# Reviewing a minibinder against a large polyvalent protein-associated domain

The surface the binder covers is mainly one face of a helix and the loop that follows it. Lysine and arginine line the early part of the helix, aromatic, polar and aliphatic side chains follow, and the loop brings more positive charge. The target is a large polyvalent protein-associated domain-containing protein, and the 92-residue minibinder meets it with its second and third helices.

Target sequence: MPYKTKSAKFSGTSLKDAGKNARRIYNKVIVNTKRKPFVRSAYFKNEKIFFDYFWDHLKQKGPKARFKRLQFFEAAVELIKNSKAAPALDRRSDKNEILYRFEGIIKNSNEKFYVQIKENKKNGNKYFMSCFPDQ

Starting design: MPKLTKSEKKVLKEFIKGFRKALTDLASGKATMDDISDFQFESLNANKEDMTPPLKKAMVDLLDKVEAYYAAGGSDADEVRKLFEAFLKVVQ

Each round makes one swap in the best design so far and is judged against that design. All structures and all changes in binding are computed predictions, not measurements.

## Round 1: K48→N

The predicted binding outlook for K48→N is strongly negative. On binder helix 2, K48 rests against P37 in the target's loop, and with asparagine the binder cannot be placed reliably. Lysine's long hydrocarbon stem may provide a reach that the short amide lacks. The starting design stays.

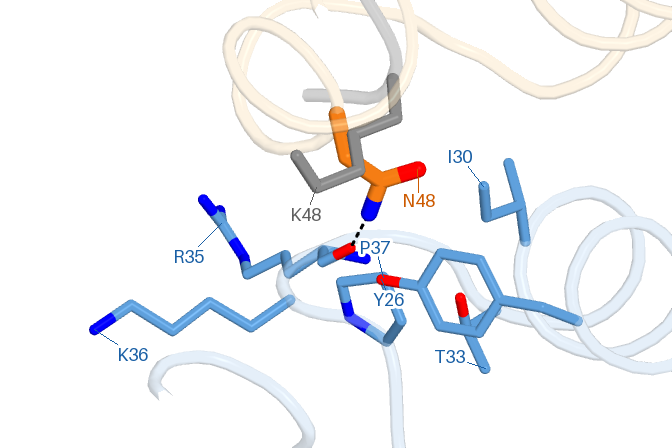
K48→N near target I30, K36 and P37, with the old side chain in gray, the new one in orange and target residues in blue. Throughout, dashed lines are the polar contacts of just the one model drawn; some don't hold up in repeat predictions, and the text doesn't count them.

## Round 2: N45→Q

If N45→Q is introduced, the predicted verdict for binding is severe impairment. N45, on binder helix 2, lies against target Y26 and hydrogen-bonds to it. Glutamine keeps the amide, yet the modelled complex becomes uncertain, perhaps because an extra methylene carries that group past its partner. N45 is retained.

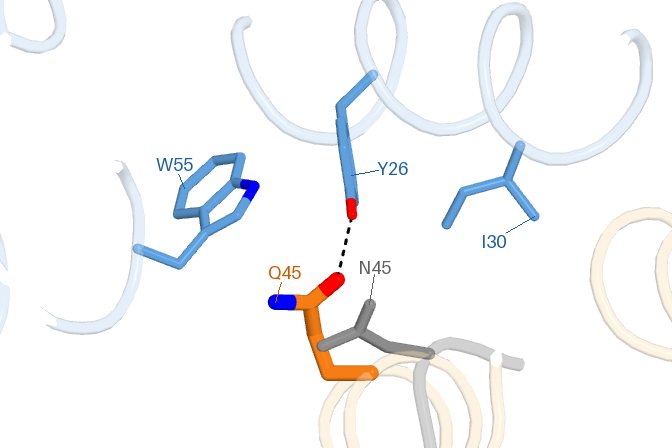
N45→Q with target Y26, I30 and W55.

## Round 3: D38→N

Introduced into the best design so far, D38→N produces a loss in predicted binding. D38 on binder helix 2 forms a salt bridge with target R23. Asparagine is similar in shape but neutral, and the variant has no dependable placement, which suggests that the charge matters. The swap is dropped.

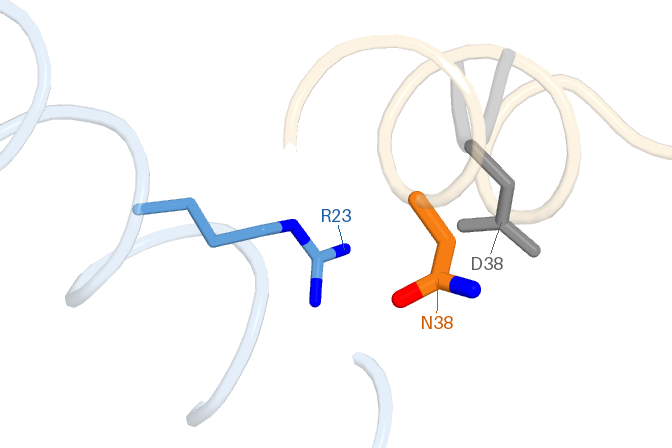
D38→N beside target R23.

## Round 4: M59→Y

The binder is changed by M59→Y, and what follows is a large drop in predicted binding. M59 on binder helix 3 has no steady contact with the target, so contacts do not explain why the tyrosine variant lacks a clear docking position. A bulky ring might disturb the binder's own packing. Methionine stays.

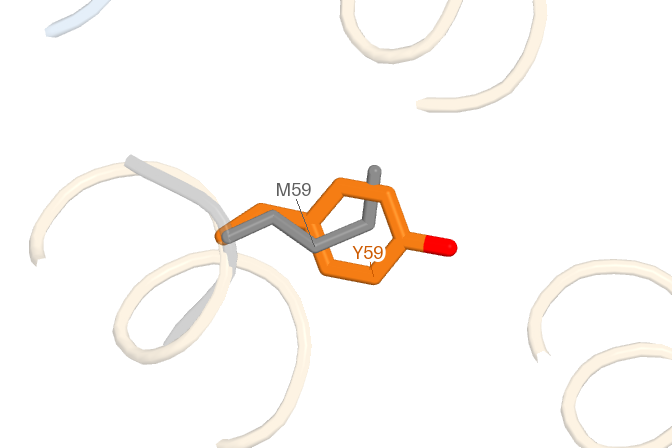
M59→Y laid onto the earlier design's pose, with no target residue close enough to draw.

## Round 5: F41→Y

For F41→Y, the computed binding outlook is sharply negative. F41 on binder helix 2 nestles against target R23 and Y26, whereas tyrosine leaves the binder's position in doubt. The only addition is a hydroxyl, which may lack room or be costly to bury. The design keeps F41.

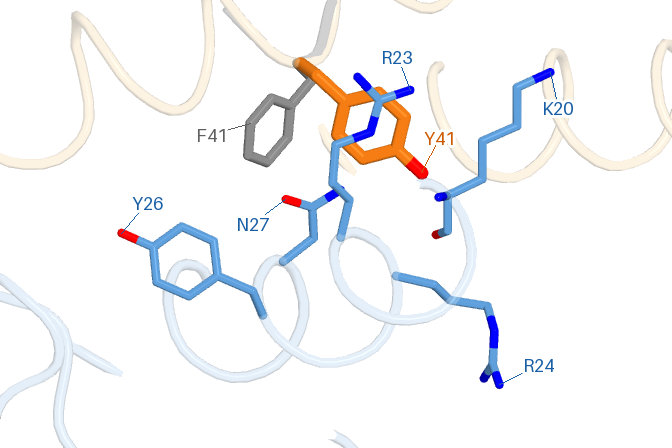
F41→Y overlaid on the earlier pose, among target R23, Y26 and N27.

## Round 6: N45→I

With N45→I, the expected verdict is much weaker binding. Isoleucine's side chain cannot make the hydrogen bond that binder N45 offers target Y26, and no well-defined complex emerges. Taken with the glutamine result, this suggests that the site needs both a polar group and a particular length. The swap is set aside.

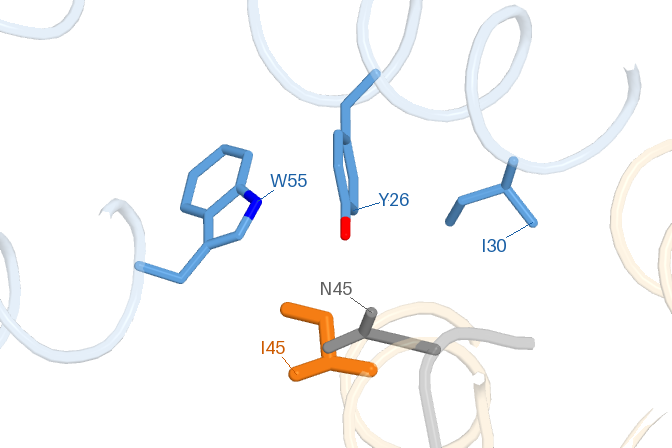
N45→I near target Y26, I30 and W55.

## Round 7: K48→M

Made in the best design so far, K48→M produces a large loss in modelled binding. Methionine could in principle mimic the lysine stem that lies against target P37, but the variant does not dock convincingly. Length alone thus seems insufficient, and the charged tip, missing from asparagine too, may matter. K48 remains.

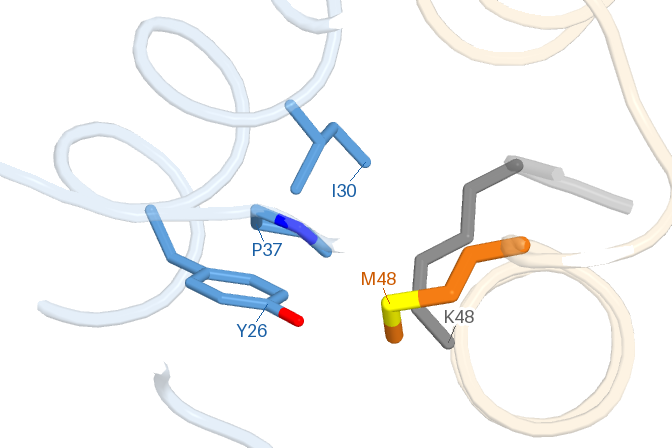
K48→M with target Y26, I30 and P37.

## Round 8: K56→I

The binder takes K56→I, and a major impairment of binding is predicted. From binder helix 3, K56 leans on target I30 and hydrogen-bonds to the backbone of target I30, T33 and K34. Lysine suits the end of a helix, where backbone carbonyls are exposed. Isoleucine has no side-chain donor, which probably explains its uncertain placement. Lysine is kept.

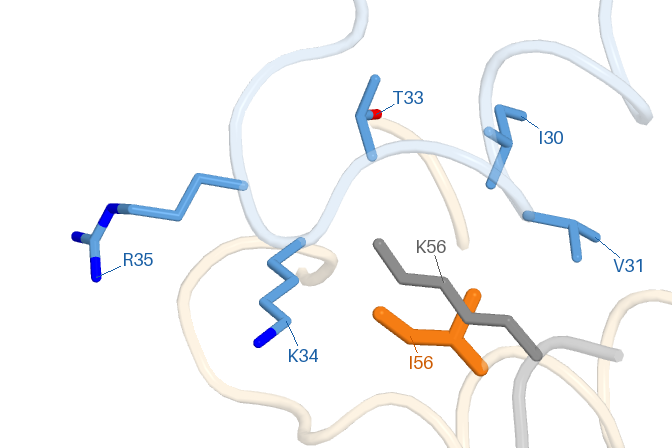
K56→I beside target I30, T33 and K34.

## Round 9: L44→V

The modelled binding outlook for L44→V is negative. L44 on binder helix 2 fits against target N27 and I30, while the valine variant has no trustworthy bound arrangement. Valine is shorter and less suited to a helix, and either property could contribute. The starting design is still the best so far.

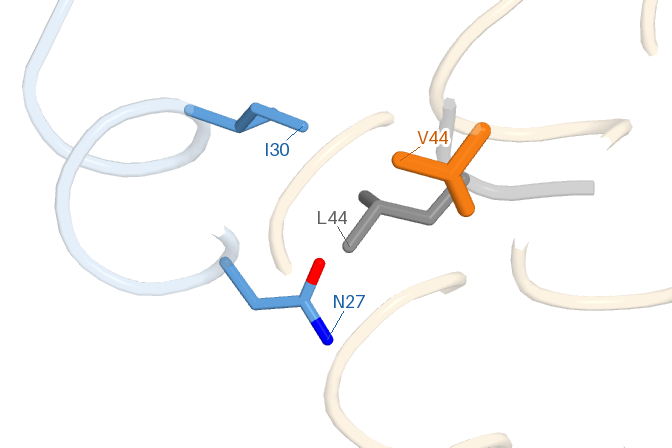
L44→V facing target N27 and I30.

## Round 10: Y70→D

If Y70→D is introduced, the predicted verdict for binding is improvement. Y70 on binder helix 3 only grazes target K20, whereas aspartate forms a salt bridge with it. Elsewhere, binder E67 gains a salt bridge to target R23, and binder K56 loses its hydrogen bond to the backbone of target K34. Better charge matching along this basic stretch plausibly outweighs that loss. D70 is carried forward.

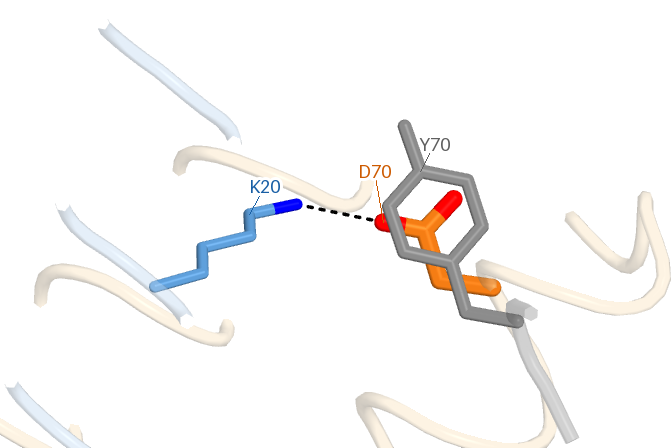
Y70→D next to target K20.

## Round 11: D38→G

Introduced into the best design so far, D38→G produces a steep loss in computed binding. Glycine removes the binder side chain that pairs with target R23, and the complex is no longer well defined. As with asparagine, the missing charge is a likely cause, and glycine may also loosen helix 2. D38 stays.

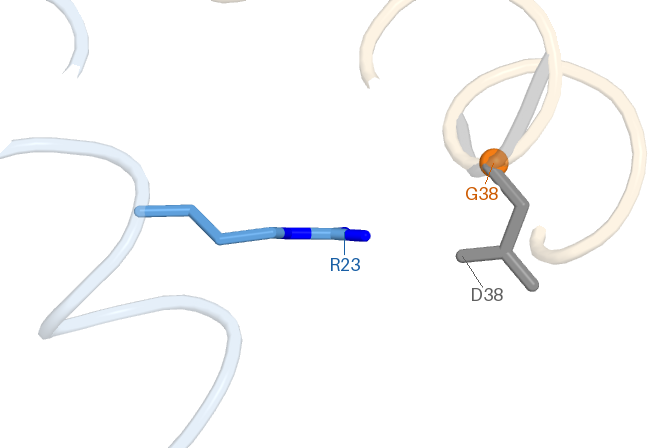
D38→G laid onto the earlier pose, near target R23.

## Round 12: F41→L

The binder is changed by F41→L, and predicted binding falls heavily. At this stage, binder F41 touches target R23, Y26 and N27. Leucine is also hydrophobic, but it yields no reliable placement. With the tyrosine result, this points to a need for a broad, flat, wholly nonpolar ring. The swap is discarded.

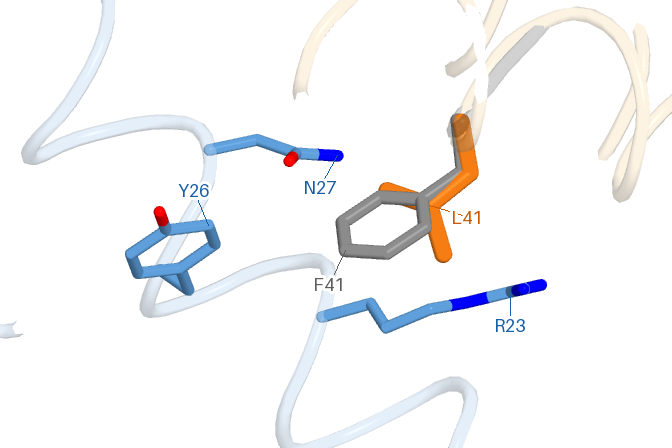
F41→L superimposed on the earlier pose, with target R23, Y26 and N27.

## Round 13: V60→M

The predicted outlook for binding with V60→M is very poor. V60 on binder helix 3 sits against target N27 and V31, and methionine leaves the docking unresolved. The longer side chain may not fit where the binder and target helices approach each other. Valine is retained.

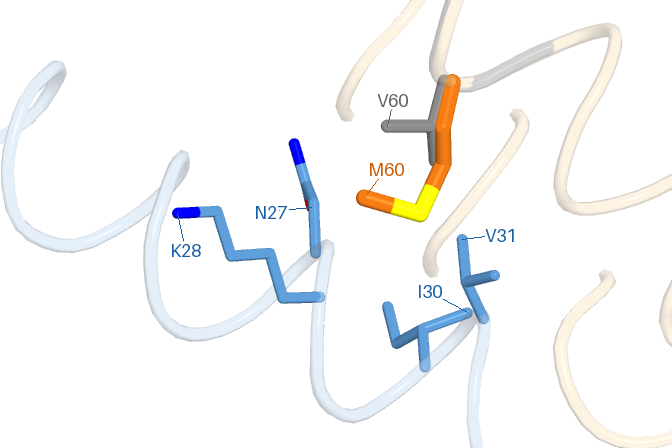
V60→M overlaid on the earlier pose, near target N27, I30 and V31.

## Round 14: E67→D

With E67→D in place, the expected verdict is better binding. E67 on binder helix 3 has a salt bridge to target R23, while the shorter aspartate gives it up and merely brushes target K20. The contacts do not explain the gain, though the negative charge remains near the basic stretch. D67 joins D70 in the best design so far.

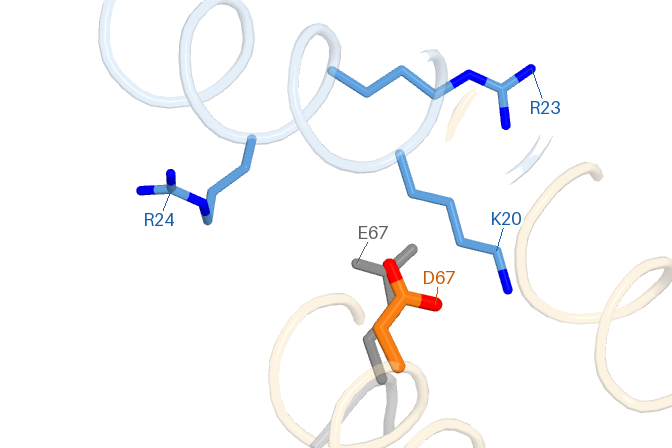
E67→D with target K20, R23 and R24.

## Round 15: P53→I

Made in the best design so far, P53→I produces a gain in predicted binding. P53 on binder helix 3 by now has only a glancing contact with target V31. Isoleucine settles against T33 in the target's loop, and binder E49 gains a salt bridge to target R35. The larger side chain, or a backbone freed from proline's ring, may improve the fit to the loop. I53 is carried forward.

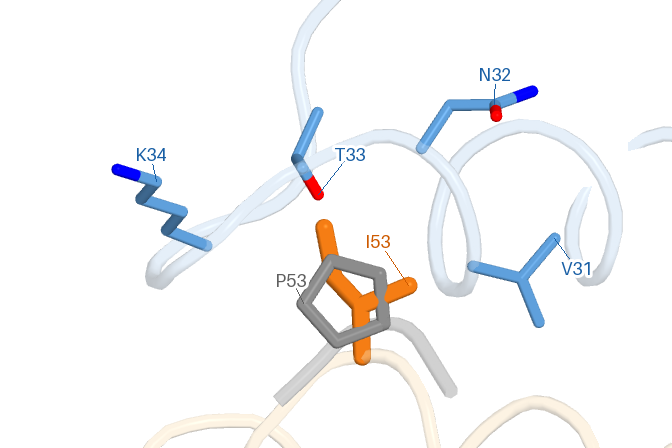
P53→I alongside target V31, N32, T33 and K34.

## Round 16: K48→F

The binder receives K48→F, and what follows for modelled binding is severe impairment. Binder K48 now lies against both target I30 and P37, but with phenylalanine no convincing complex is found. Amide, thioether and aromatic replacements all fare badly, suggesting that this position needs lysine's combination of reach, flexibility and charge. K48 stays.

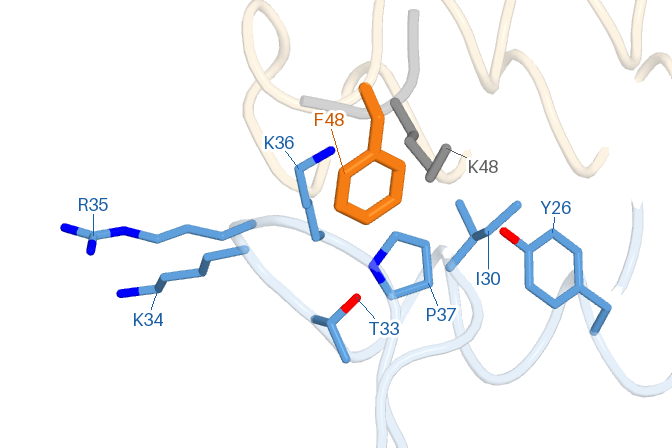
K48→F among target I30, R35, K36 and P37.

## Round 17: S37→D

For S37→D, the computed binding outlook is strongly negative. S37 on binder helix 2 lightly touches target K20 and R23, and aspartate makes a salt bridge with R23. That contact does not account for the loss. Another acid close to binder D34 and D38 may bring repulsion or compete for their partners. Serine is kept.

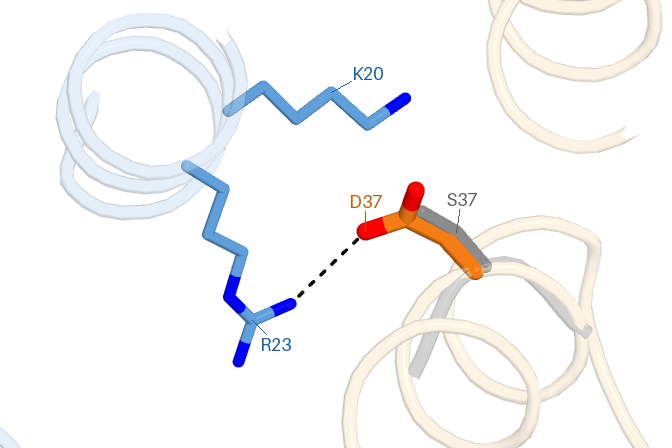
S37→D near target K20 and R23.

## Round 18: L63→I

If L63→I is introduced, the predicted verdict is improved binding. At this position on binder helix 3, both side chains only skim target N27, and binder F41 loses its contact with that same residue. These contacts offer no clear reason for the gain, though the different branching might adjust how the binder's helices sit together. I63 is carried forward.

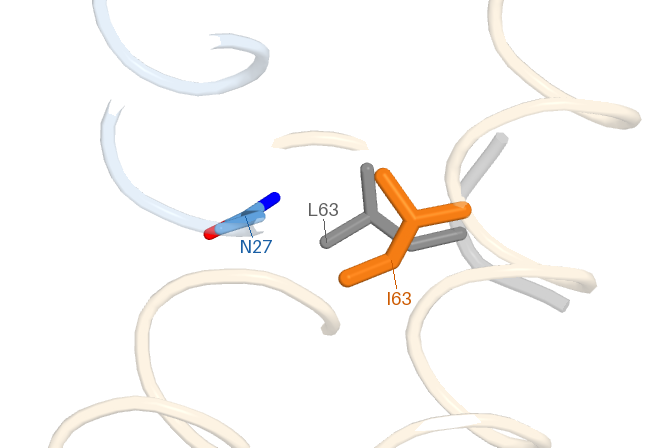
L63→I beside target N27.

## Round 19: F41→E

Introduced into the best design so far, F41→E produces a large loss in expected binding. Binder F41 now rests against target R23, Y26 and W55. Glutamate could in principle pair with the arginine, but the binder's placement becomes unreliable. Like the other swaps here, this suggests that the nonpolar ring is hard to replace. F41 remains.

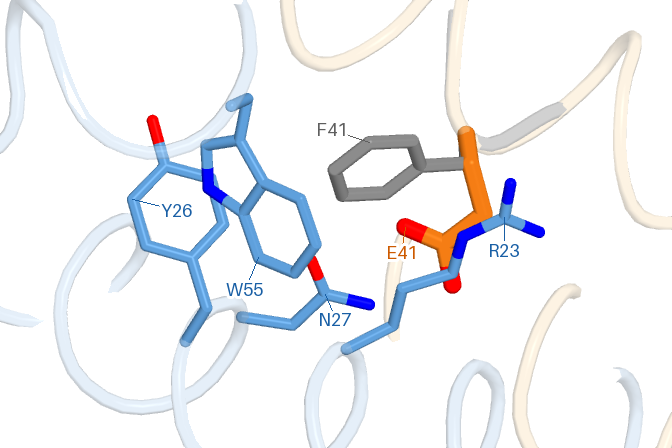
F41→E laid onto the earlier pose, with target R23, Y26, N27 and W55.

## The best design overall

The top-ranked variant combines P53→I, L63→I, E67→D and Y70→D. Its predicted binding is far better than that of the starting design, and its interface is modelled with confidence.

Final design: MPKLTKSEKKVLKEFIKGFRKALTDLASGKATMDDISDFQFESLNANKEDMTIPLKKAMVDLIDKVDAYDAAGGSDADEVRKLFEAFLKVVQ

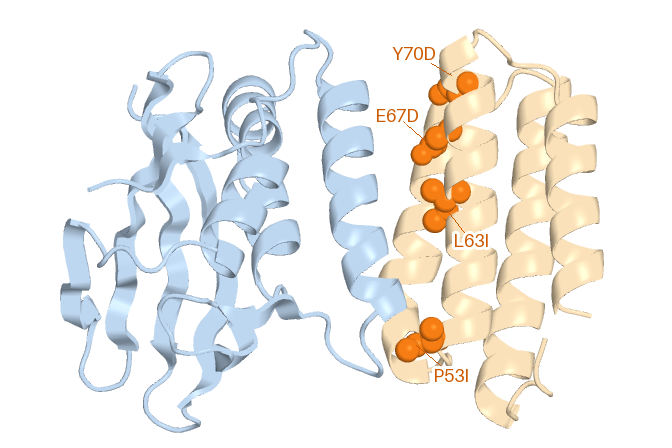
The whole final complex, with the target in pale blue, the binder in pale orange and side chains that differ from the start as orange spheres.

## What this target wants from a binder

The predictions favor a closely fitted center. On binder helix 2, that means phenylalanine at 41 against target R23, Y26 and W55, leucine at 44 against target N27 and I30, and asparagine at 45 to hydrogen-bond with target Y26. Helix 3 adds a compact valine at 60 against target N27 and V31.

Along the basic part of the target helix, they favor well-placed acids: binder D34 and D70 pair with target K20, and binder D38 with target R23. Aspartate at binder position 67 and isoleucine at 63 are also preferred, although neither makes much direct contact.

Toward the target's loop, they favor lysine at binder position 48, against target I30 and P37, and at 56, bonding to the backbone of target I30 and T33. Binder E49 pairs with target R35 and K36, while binder I53 and K57 cover target T33 and V31, respectively.

The predictions argue against resizing the central side chains, removing the charge at binder positions 38, 48 or 56, or putting tyrosine at 59. They also disfavor aspartate at 37: even on this positively charged surface, a new salt bridge does not guarantee better predicted binding.